Client: The site on Ubiquitin-like protein 1 poses a mixed chemical problem: an antibody Fv has to cover a hydrophobic patch on a sheet, accommodate nearby arginines and hold a glycine-rich tail that offers mostly backbone.

The target sequence is: MLIKVKTLTGKEIELDIDPNDKVSRIKERVEEKEGIPPSQQRLIYAGKQMADDKNAESYHLEGGSVLHLVLALRGGSC

The starting Fv is: VH: EVQLVQSGAEVKKPGSSVKVSCKASGGTISKYYISWVRQAPGQGLEWMGGIIAALGWANYAQKFQGRVTITADESTSTAYMELSSLRSEDTAVYYCARSETLGGPFEIWGQGTLVTVSS VL: NFMLTQPHSVSESPGKTVTISCTRSSGSIQDMKVYWYQQRPGSAPTTVIYRNNLRPSGVPDRFSGSIDSSSNSASLTISGLKTEDEADYYCQSSDGDDDIYVFGGGTKLTVL

Modelled complex:
């Protein structure tokens, strides 16, 4: 199914995903396109943060669904 | 320049609720994280929770889960914090603060709202 | 969950240097970014250091931040102390896994 991942700045990324894909896999697909590590990604759908270990189907994603990508800072002194 | 302007001081009785507003002047709240941070007299800063208005997504510190509700109205660029079942320990200055990045710094702070809970 | 521990108070004379520590109770300080806020009496906090060691525009270069992995702590250092630096200072970070924010207990700086 084709879904969109949209940033708060309005950038849109289109992904072709499987209903059985885990959210962690979706974040890997975003990394492949945008270079953003999954650990810095938060995916929000219908006002809820998506859990990495859940499948896309468990969130009732369908073709044309829009996921919101929020960037979170992760620590590291180096 | 963006400013966060909060509602005025309130005096409340134990067991009641308070709702504090935080309006963005000269900007928007829609794509930003708006957090609520309180400070009891003579004490440190304590994060309560926050919201991204454009996403309708709020998260809360565990201590306040069930007593605090954070909402936003994008059309008025205003965030709200409601704290229920007030106790004397809830006497504090309540700040709203804006950050551009989740987990990032609070870059713009409101002036604070004193809430006094007394019997 | 973790805590950030700061000394309750520090004092030093004008023109001298002070260092305020911020120690992480569990987990590594290297797994986070540390932010420092100055709060003068009756005022909202303002950011003086972000991402461990960066200064926002308008913050004097006598303010600096650092990380020490061996003590599991962050530090705010203020050199050339001025009486206007008298304030409360807070460190802050977030738990990246749970997206919660943690403040240190605060340090009252007295400039005598």

How do they meet?

Consultant: All the structures and binding effects I describe are computed predictions, not laboratory measurements. HC and LC mark the binder's heavy and light chains, numbered sequentially rather than by an antibody scheme.

HC Y33, I52, L55 and W57 cover the patch formed by target L8, I44, H68 and V70, while HC T101 and L102 meet the start of the tail. LC Q30, D31 and M32 make backbone hydrogen bonds with target G75 and G76. LC D97 and D99 form salt bridges with target R74 and R42, respectively. Each mutant is built on, and compared with, the best design so far, called the parent.

Client: Tell me if HC G56S compromises predicted binding.

Consultant: No, predicted binding is intact, and the parent stays. Glycine and serine at this CDR-H2 position both merely graze target G47. HC T101 loses its contact with target L73 at no evident cost.

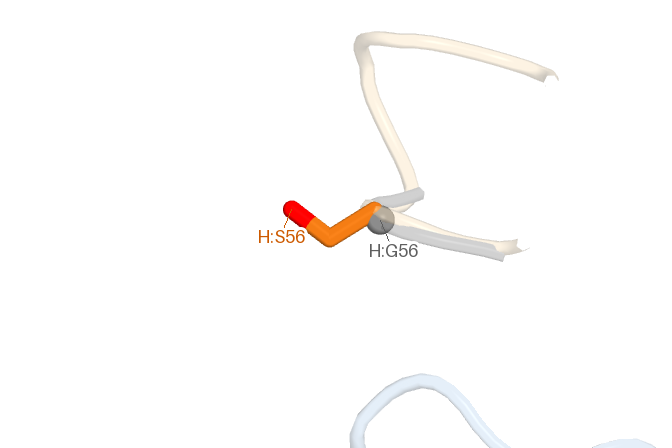
HC G56S, with no target residue near enough to draw; close-ups show old side chains in gray, new ones in orange and target residues in blue. In every panel, a dashed line is a polar contact in that particular model; the discussion ignores those that don't recur across predictions.

Client: Summarise the binding consequence of HC L55H/LC G96E.

Consultant: Reduced binding is predicted. In the parent, HC L55 in CDR-H2 rests against target L8, I44 and H68, and the LC G96 backbone in CDR-L3 hydrogen-bonds to target R42. The mutant cannot be placed reliably. Polar histidine may suit that patch poorly, but either replacement could be responsible.

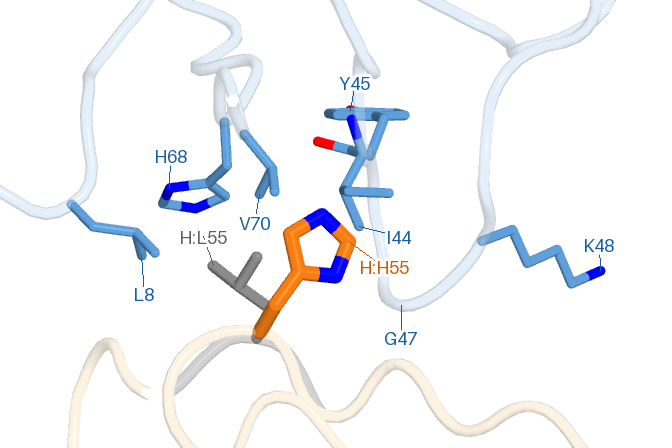
HC L55H, overlaid on the parent's pose, with target L8, I44, H68 and V70.

Client: Does HC L55F/L102K make the binder stick better?

Consultant: No, modelled binding gets worse. HC L102 in CDR-H3 normally contacts target V70 and A72 and pairs its backbone with target L73. Lysine brings charge to that nonpolar spot and phenylalanine adds bulk at HC 55, but without a dependable pose these are only possible causes.

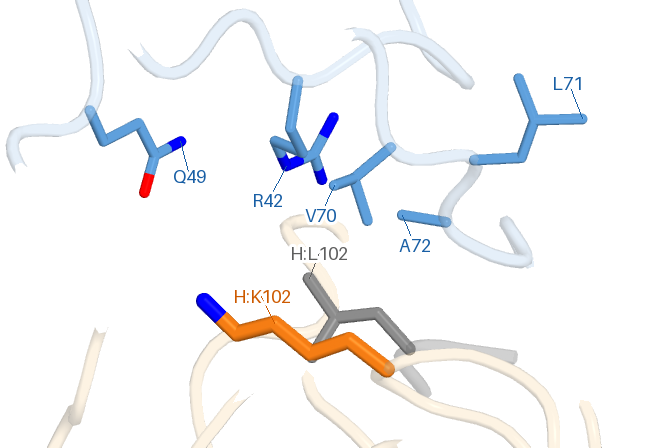
HC L102K, overlaid on the parent's pose, with target R42, V70 and A72.

Client: Assuming LC K33D/D97Q were built, would it beat the parent?

Consultant: Probably not; they are predicted to be even. In CDR-L1, aspartate contacts target G75 and hydrogen-bonds to the target G76 backbone, where lysine only skims the tail. HC K31 also reaches target L8. In CDR-L3, however, glutamine gives up the salt bridge to target R74, so gains and losses may cancel.

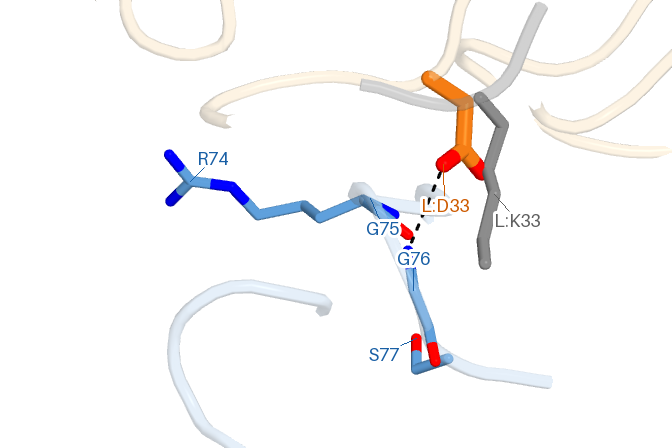
LC K33D beside target R74, G75, G76 and S77.

Client: Would you keep HC Y33M or drop it?

Consultant: Drop it; predicted binding suffers. This CDR-H1 tyrosine lies against target V70, and with methionine the complex has no trustworthy arrangement. A flexible chain may be a poor substitute for a rigid ring here.

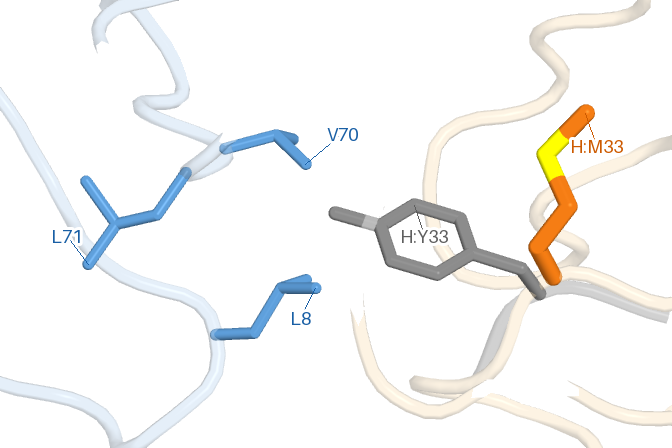
HC Y33M with target L8, V70 and L71.

Client: Tell me if HC I52L/L102N compromises predicted binding.

Consultant: Yes, it is compromised in the model. HC I52 in CDR-H2 and HC L102 both lean on target V70, and the mutant's placement is uncertain. One replacement moves a branch point and the other adds polarity; this pair alone cannot separate their effects.

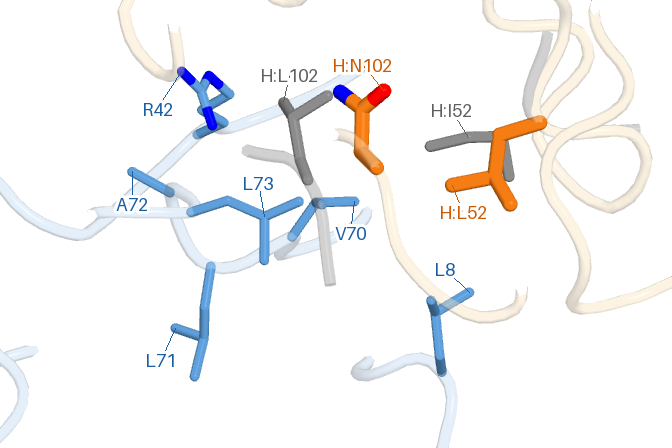
HC I52L/L102N with target L8, V70, A72 and L73.

Client: What is the binding consequence of HC G56L/L102N?

Consultant: Essentially unaltered binding is predicted. HC 56 still only grazes target G47. Asparagine loses leucine's packing and backbone bond, and the contacts of HC T101 with target L73 and LC D31 with target G75 also go. In exchange, HC W57, HC T101 and LC M32 reach target R42, L8 and R74, respectively. Since asparagine is tolerated here, HC I52L becomes the likelier culprit in the previous mutant.

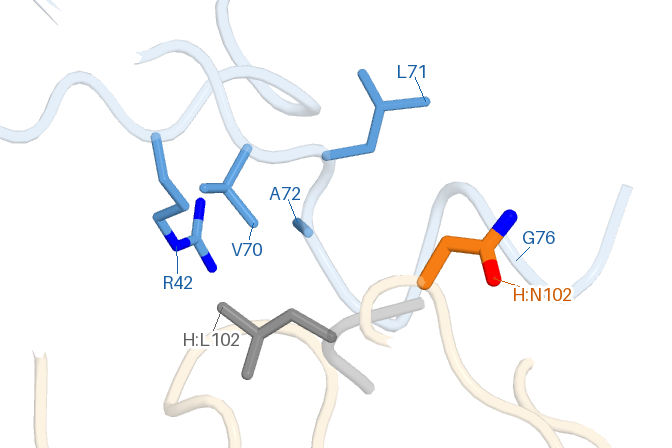
HC L102N with target R42, V70, L71 and A72.

Client: In your view, does HC L102V improve the hold on the target?

Consultant: No, computed binding stays roughly where it is. The shorter valine retains target V70 but loses target A72 and the backbone bond to target L73. Two new contacts may compensate: HC K31 hydrogen-bonds to the target L8 backbone, and HC W57 meets target R42.

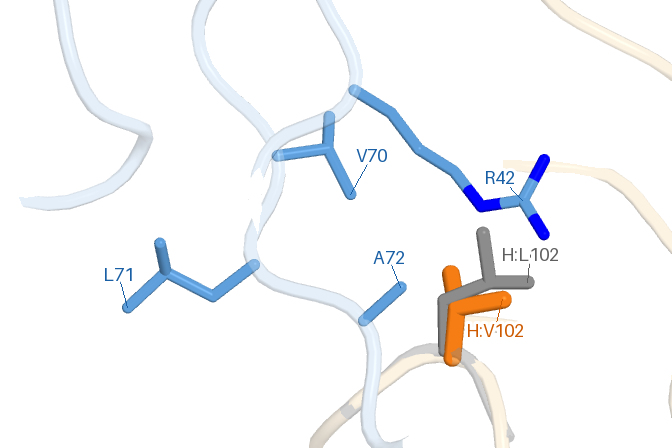
HC L102V with target R42, V70, L71 and A72.

Client: If HC L102K were built alone, would it beat the parent?

Consultant: Probably not; it is predicted to fall short. Leucine's fit against target V70 and A72 gives way to an unresolved pose. With valine and asparagine tolerated, I suspect lysine's length or its positive charge near target R42. This replacement could by itself account for the HC L55F/L102K result.

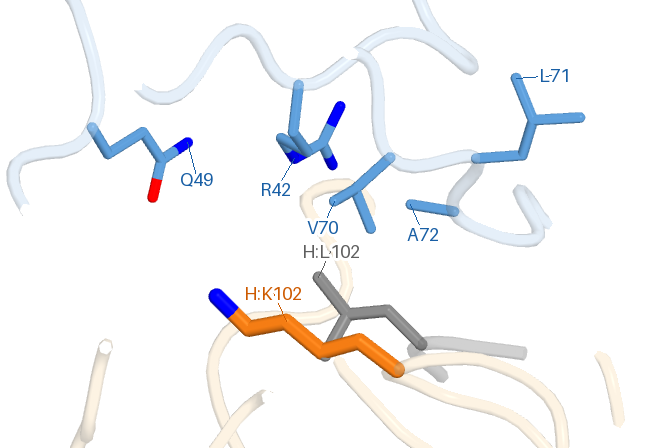
HC L102K, overlaid on the parent's pose, with target R42, Q49, V70 and A72.

Client: Keep or drop LC Q30T?

Consultant: Either way; predicted binding doesn't shift, so the starting design remains the parent. This CDR-L1 position bonds to target G76 backbone to backbone, which threonine does just as glutamine does.

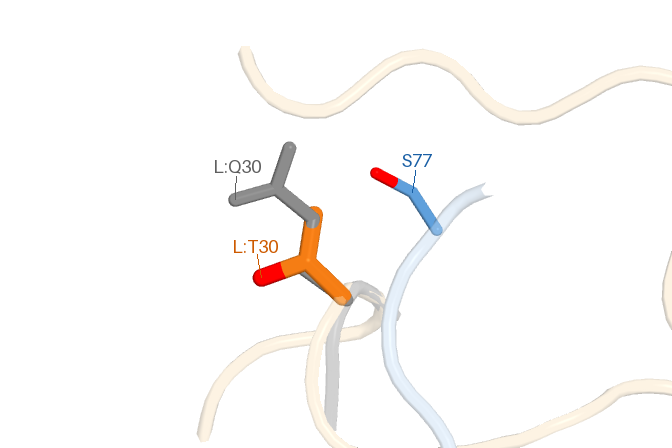
LC Q30T beside target S77.

Client: Tell me if HC L55V/LC M32E compromises predicted binding.

Consultant: It doesn't; predicted binding strengthens greatly, and this becomes the parent. In CDR-L1, glutamate trades methionine's backbone bond to target G76 for packing and a salt bridge with target R74. Valine retains only target H68 among leucine's partners. LC K33 and R51 now meet target L73, while HC T101 lets it go. Pairing an acid with the tail's arginine makes chemical sense, but this mutant cannot apportion the credit.

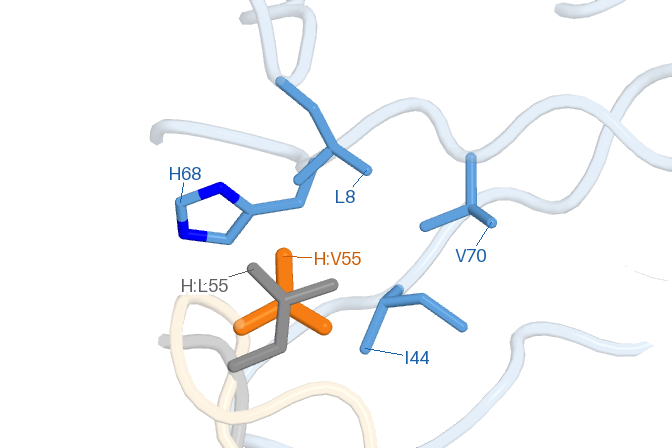
HC L55V with target L8, I44, H68 and V70.

Client: Summarise what HC T101R/LC E32R does to binding.

Consultant: The prediction is reduced binding. The CDR-H3 arginine lies along target L71 and L73, which threonine scarcely reaches. The LC arginine, though, forfeits the salt bridge to target R74. LC K33 and R51 also leave target L73, and LC D99 loses its packing against target R42. Repulsion from target R74 is plausible, although the HC replacement may contribute.

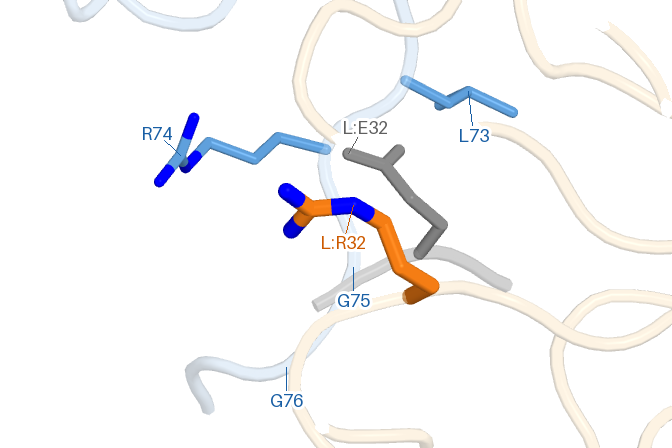
LC E32R with target L73, R74, G75 and G76.

Client: Does LC R51L make the binder stick better?

Consultant: Yes, it improves modelled binding and is carried forward. This CDR-L2 arginine contacts target L73, whereas leucine hardly does, so local packing doesn't explain the gain. Elsewhere, the salt bridge from LC D97 to target R74, absent in the immediate parent, returns. Removing a positive charge may make the LC more hospitable to the basic tail.

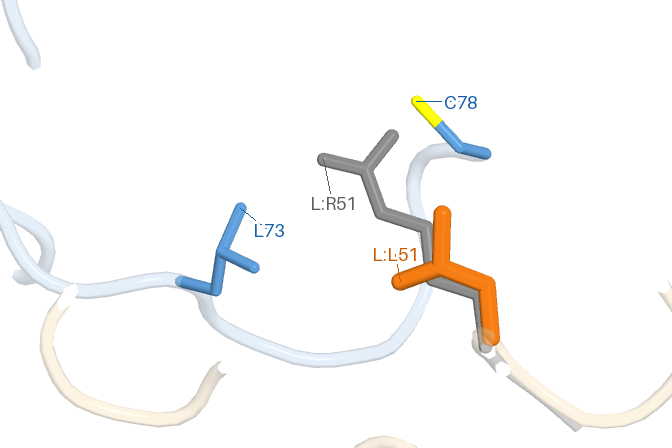
LC R51L with target L73 and C78.

Client: Assuming HC V55L were built on that parent, would it come out ahead?

Consultant: Probably not; its expected binding falls short. In this parent, valine touches target I44, H68 and V70. Going back to leucine gains target L8 but loses target V70. This isolates a benefit of valine, perhaps because its compact, beta-branched shape sits better on the sheet.

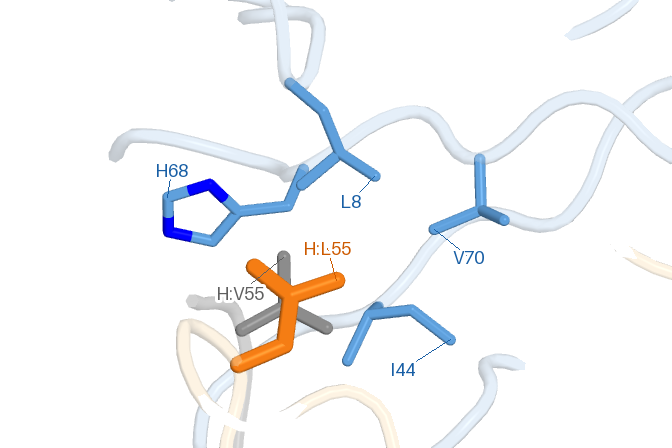
HC V55L with target L8, I44, H68 and V70.

Client: Would you keep LC K33Y or drop it?

Consultant: Keep it; predicted binding improves, making this the parent. Lysine here contacts only target G75, while tyrosine spans target L73, R74 and G75. The ring probably gives the extended tail a broad surface to lie on, and shedding another positive charge may help.

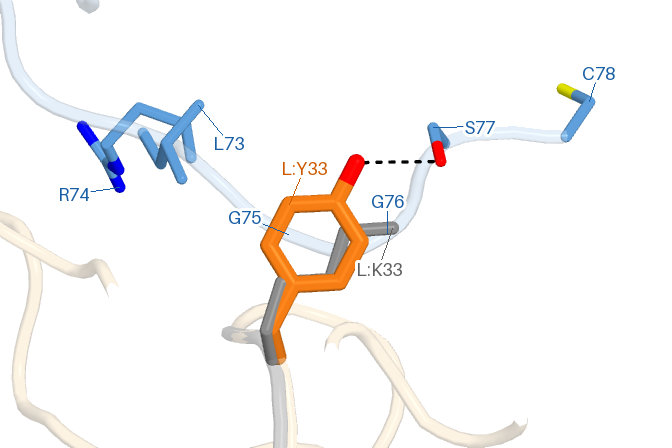
LC K33Y along the target tail from L73 to C78.

Client: Tell me if HC G103F/LC D99Y compromises predicted binding.

Consultant: Yes, the predicted loss is large. Phenylalanine in CDR-H3 reaches target A72, where glycine only brushes target L73. Tyrosine in CDR-L3 contacts and hydrogen-bonds to target R42 and Q49, but lacks aspartate's salt bridge to that arginine. The bridge from LC D97 to target R74 goes too, as do the contacts of HC I52 with target L8 and HC V55 with target V70. Lost charge pairing, added bulk or both could be responsible.

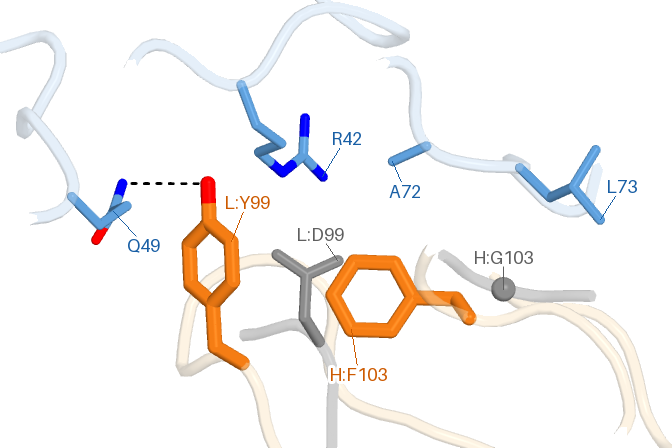
HC G103F/LC D99Y with target R42, Q49, A72 and L73.

Client: Summarise the binding consequence of LC Q30D/G96A.

Consultant: Weaker binding is expected. Both positions retain their backbone hydrogen bonds, to target G76 and R42 respectively, and alanine adds contact with target R74, so the contacts don't explain the decline. CDR-L3 may need glycine's backbone freedom, but neither replacement is isolated.

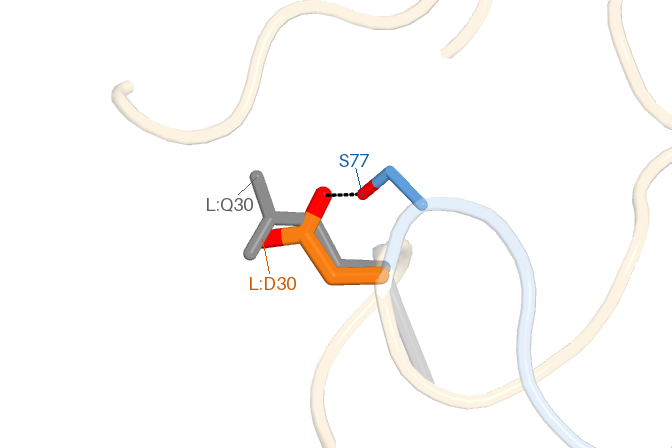
LC Q30D beside target S77.

Client: Does HC V55L/W57F give a better hold on the target?

Consultant: No, it makes predicted binding much worse. Leucine meets target L8 and H68, giving up valine's contacts with target I44 and V70. Phenylalanine, also in CDR-H2, retains tryptophan's contact with target I44 and adds target Q49. HC V55L alone costs less in an earlier parent, which suggests that shrinking the ring does further harm.

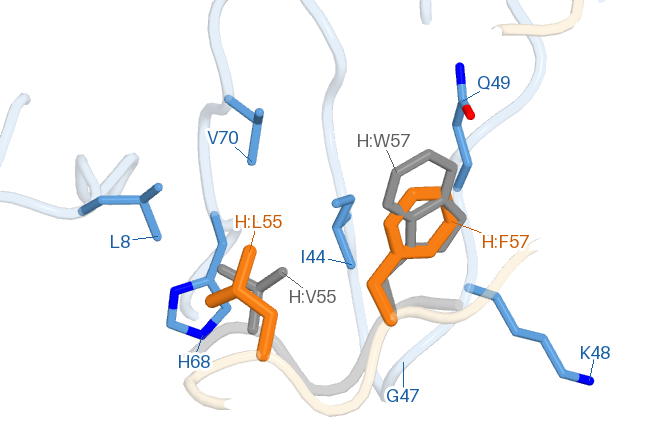
HC V55L/W57F with target L8, I44, Q49, H68 and V70.

Client: Which design ranks best overall?

Consultant: The one carrying HC L55V and LC M32E/K33Y/R51L. It is predicted to bind far better than the start, with a confidently modelled interface.

Its sequence is: VH: EVQLVQSGAEVKKPGSSVKVSCKASGGTISKYYISWVRQAPGQGLEWMGGIIAAVGWANYAQKFQGRVTITADESTSTAYMELSSLRSEDTAVYYCARSETLGGPFEIWGQGTLVTVSS VL: NFMLTQPHSVSESPGKTVTISCTRSSGSIQDEYVYWYQQRPGSAPTTVIYLNNLRPSGVPDRFSGSIDSSSNSASLTISGLKTEDEADYYCQSSDGDDDIYVFGGGTKLTVL

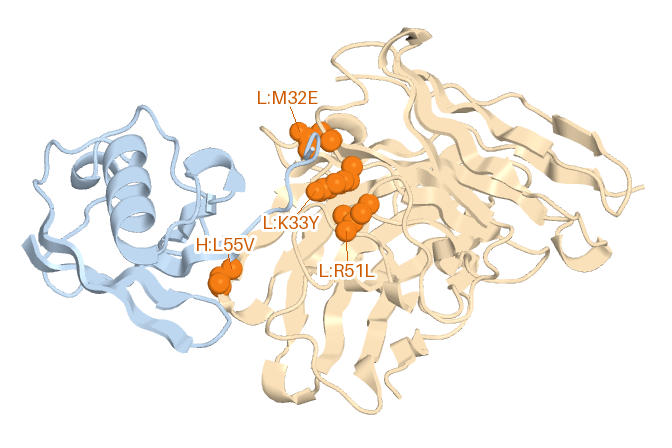
The whole final complex, with the target pale blue, the binder pale orange and side chains that differ from the start as orange spheres.

Client: So what does this target want from a binder?

Consultant: Over target L8, I44, H68 and V70, the predictions favor closely fitted hydrophobic groups: compact valine at HC 55 and, on evidence from paired replacements, isoleucine at HC 52 and tryptophan at HC 57. Tyrosine is preferred to methionine at HC 33. HC L102 covers target V70 and A72; smaller neutral residues can serve there, but lysine is disfavored.

Around the tail and the arginines, they favor an acidic, less positive LC. LC E32 and D97 pair with target R74, LC D99 pairs with target R42, neutral leucine sits at LC 51, and an aromatic ring at LC 33 lies along target L73 to G75. Backbone bonds from LC 30 and 31 hold the target's tail glycines, and another from LC G96 holds target R42.

They argue against placing positive charge near the target's arginines and, less certainly, against replacing LC G96 or putting bulky rings at HC 103 and LC 99. Extra contacts alone are a poor guide, since several mutants make new ones and still rank lower.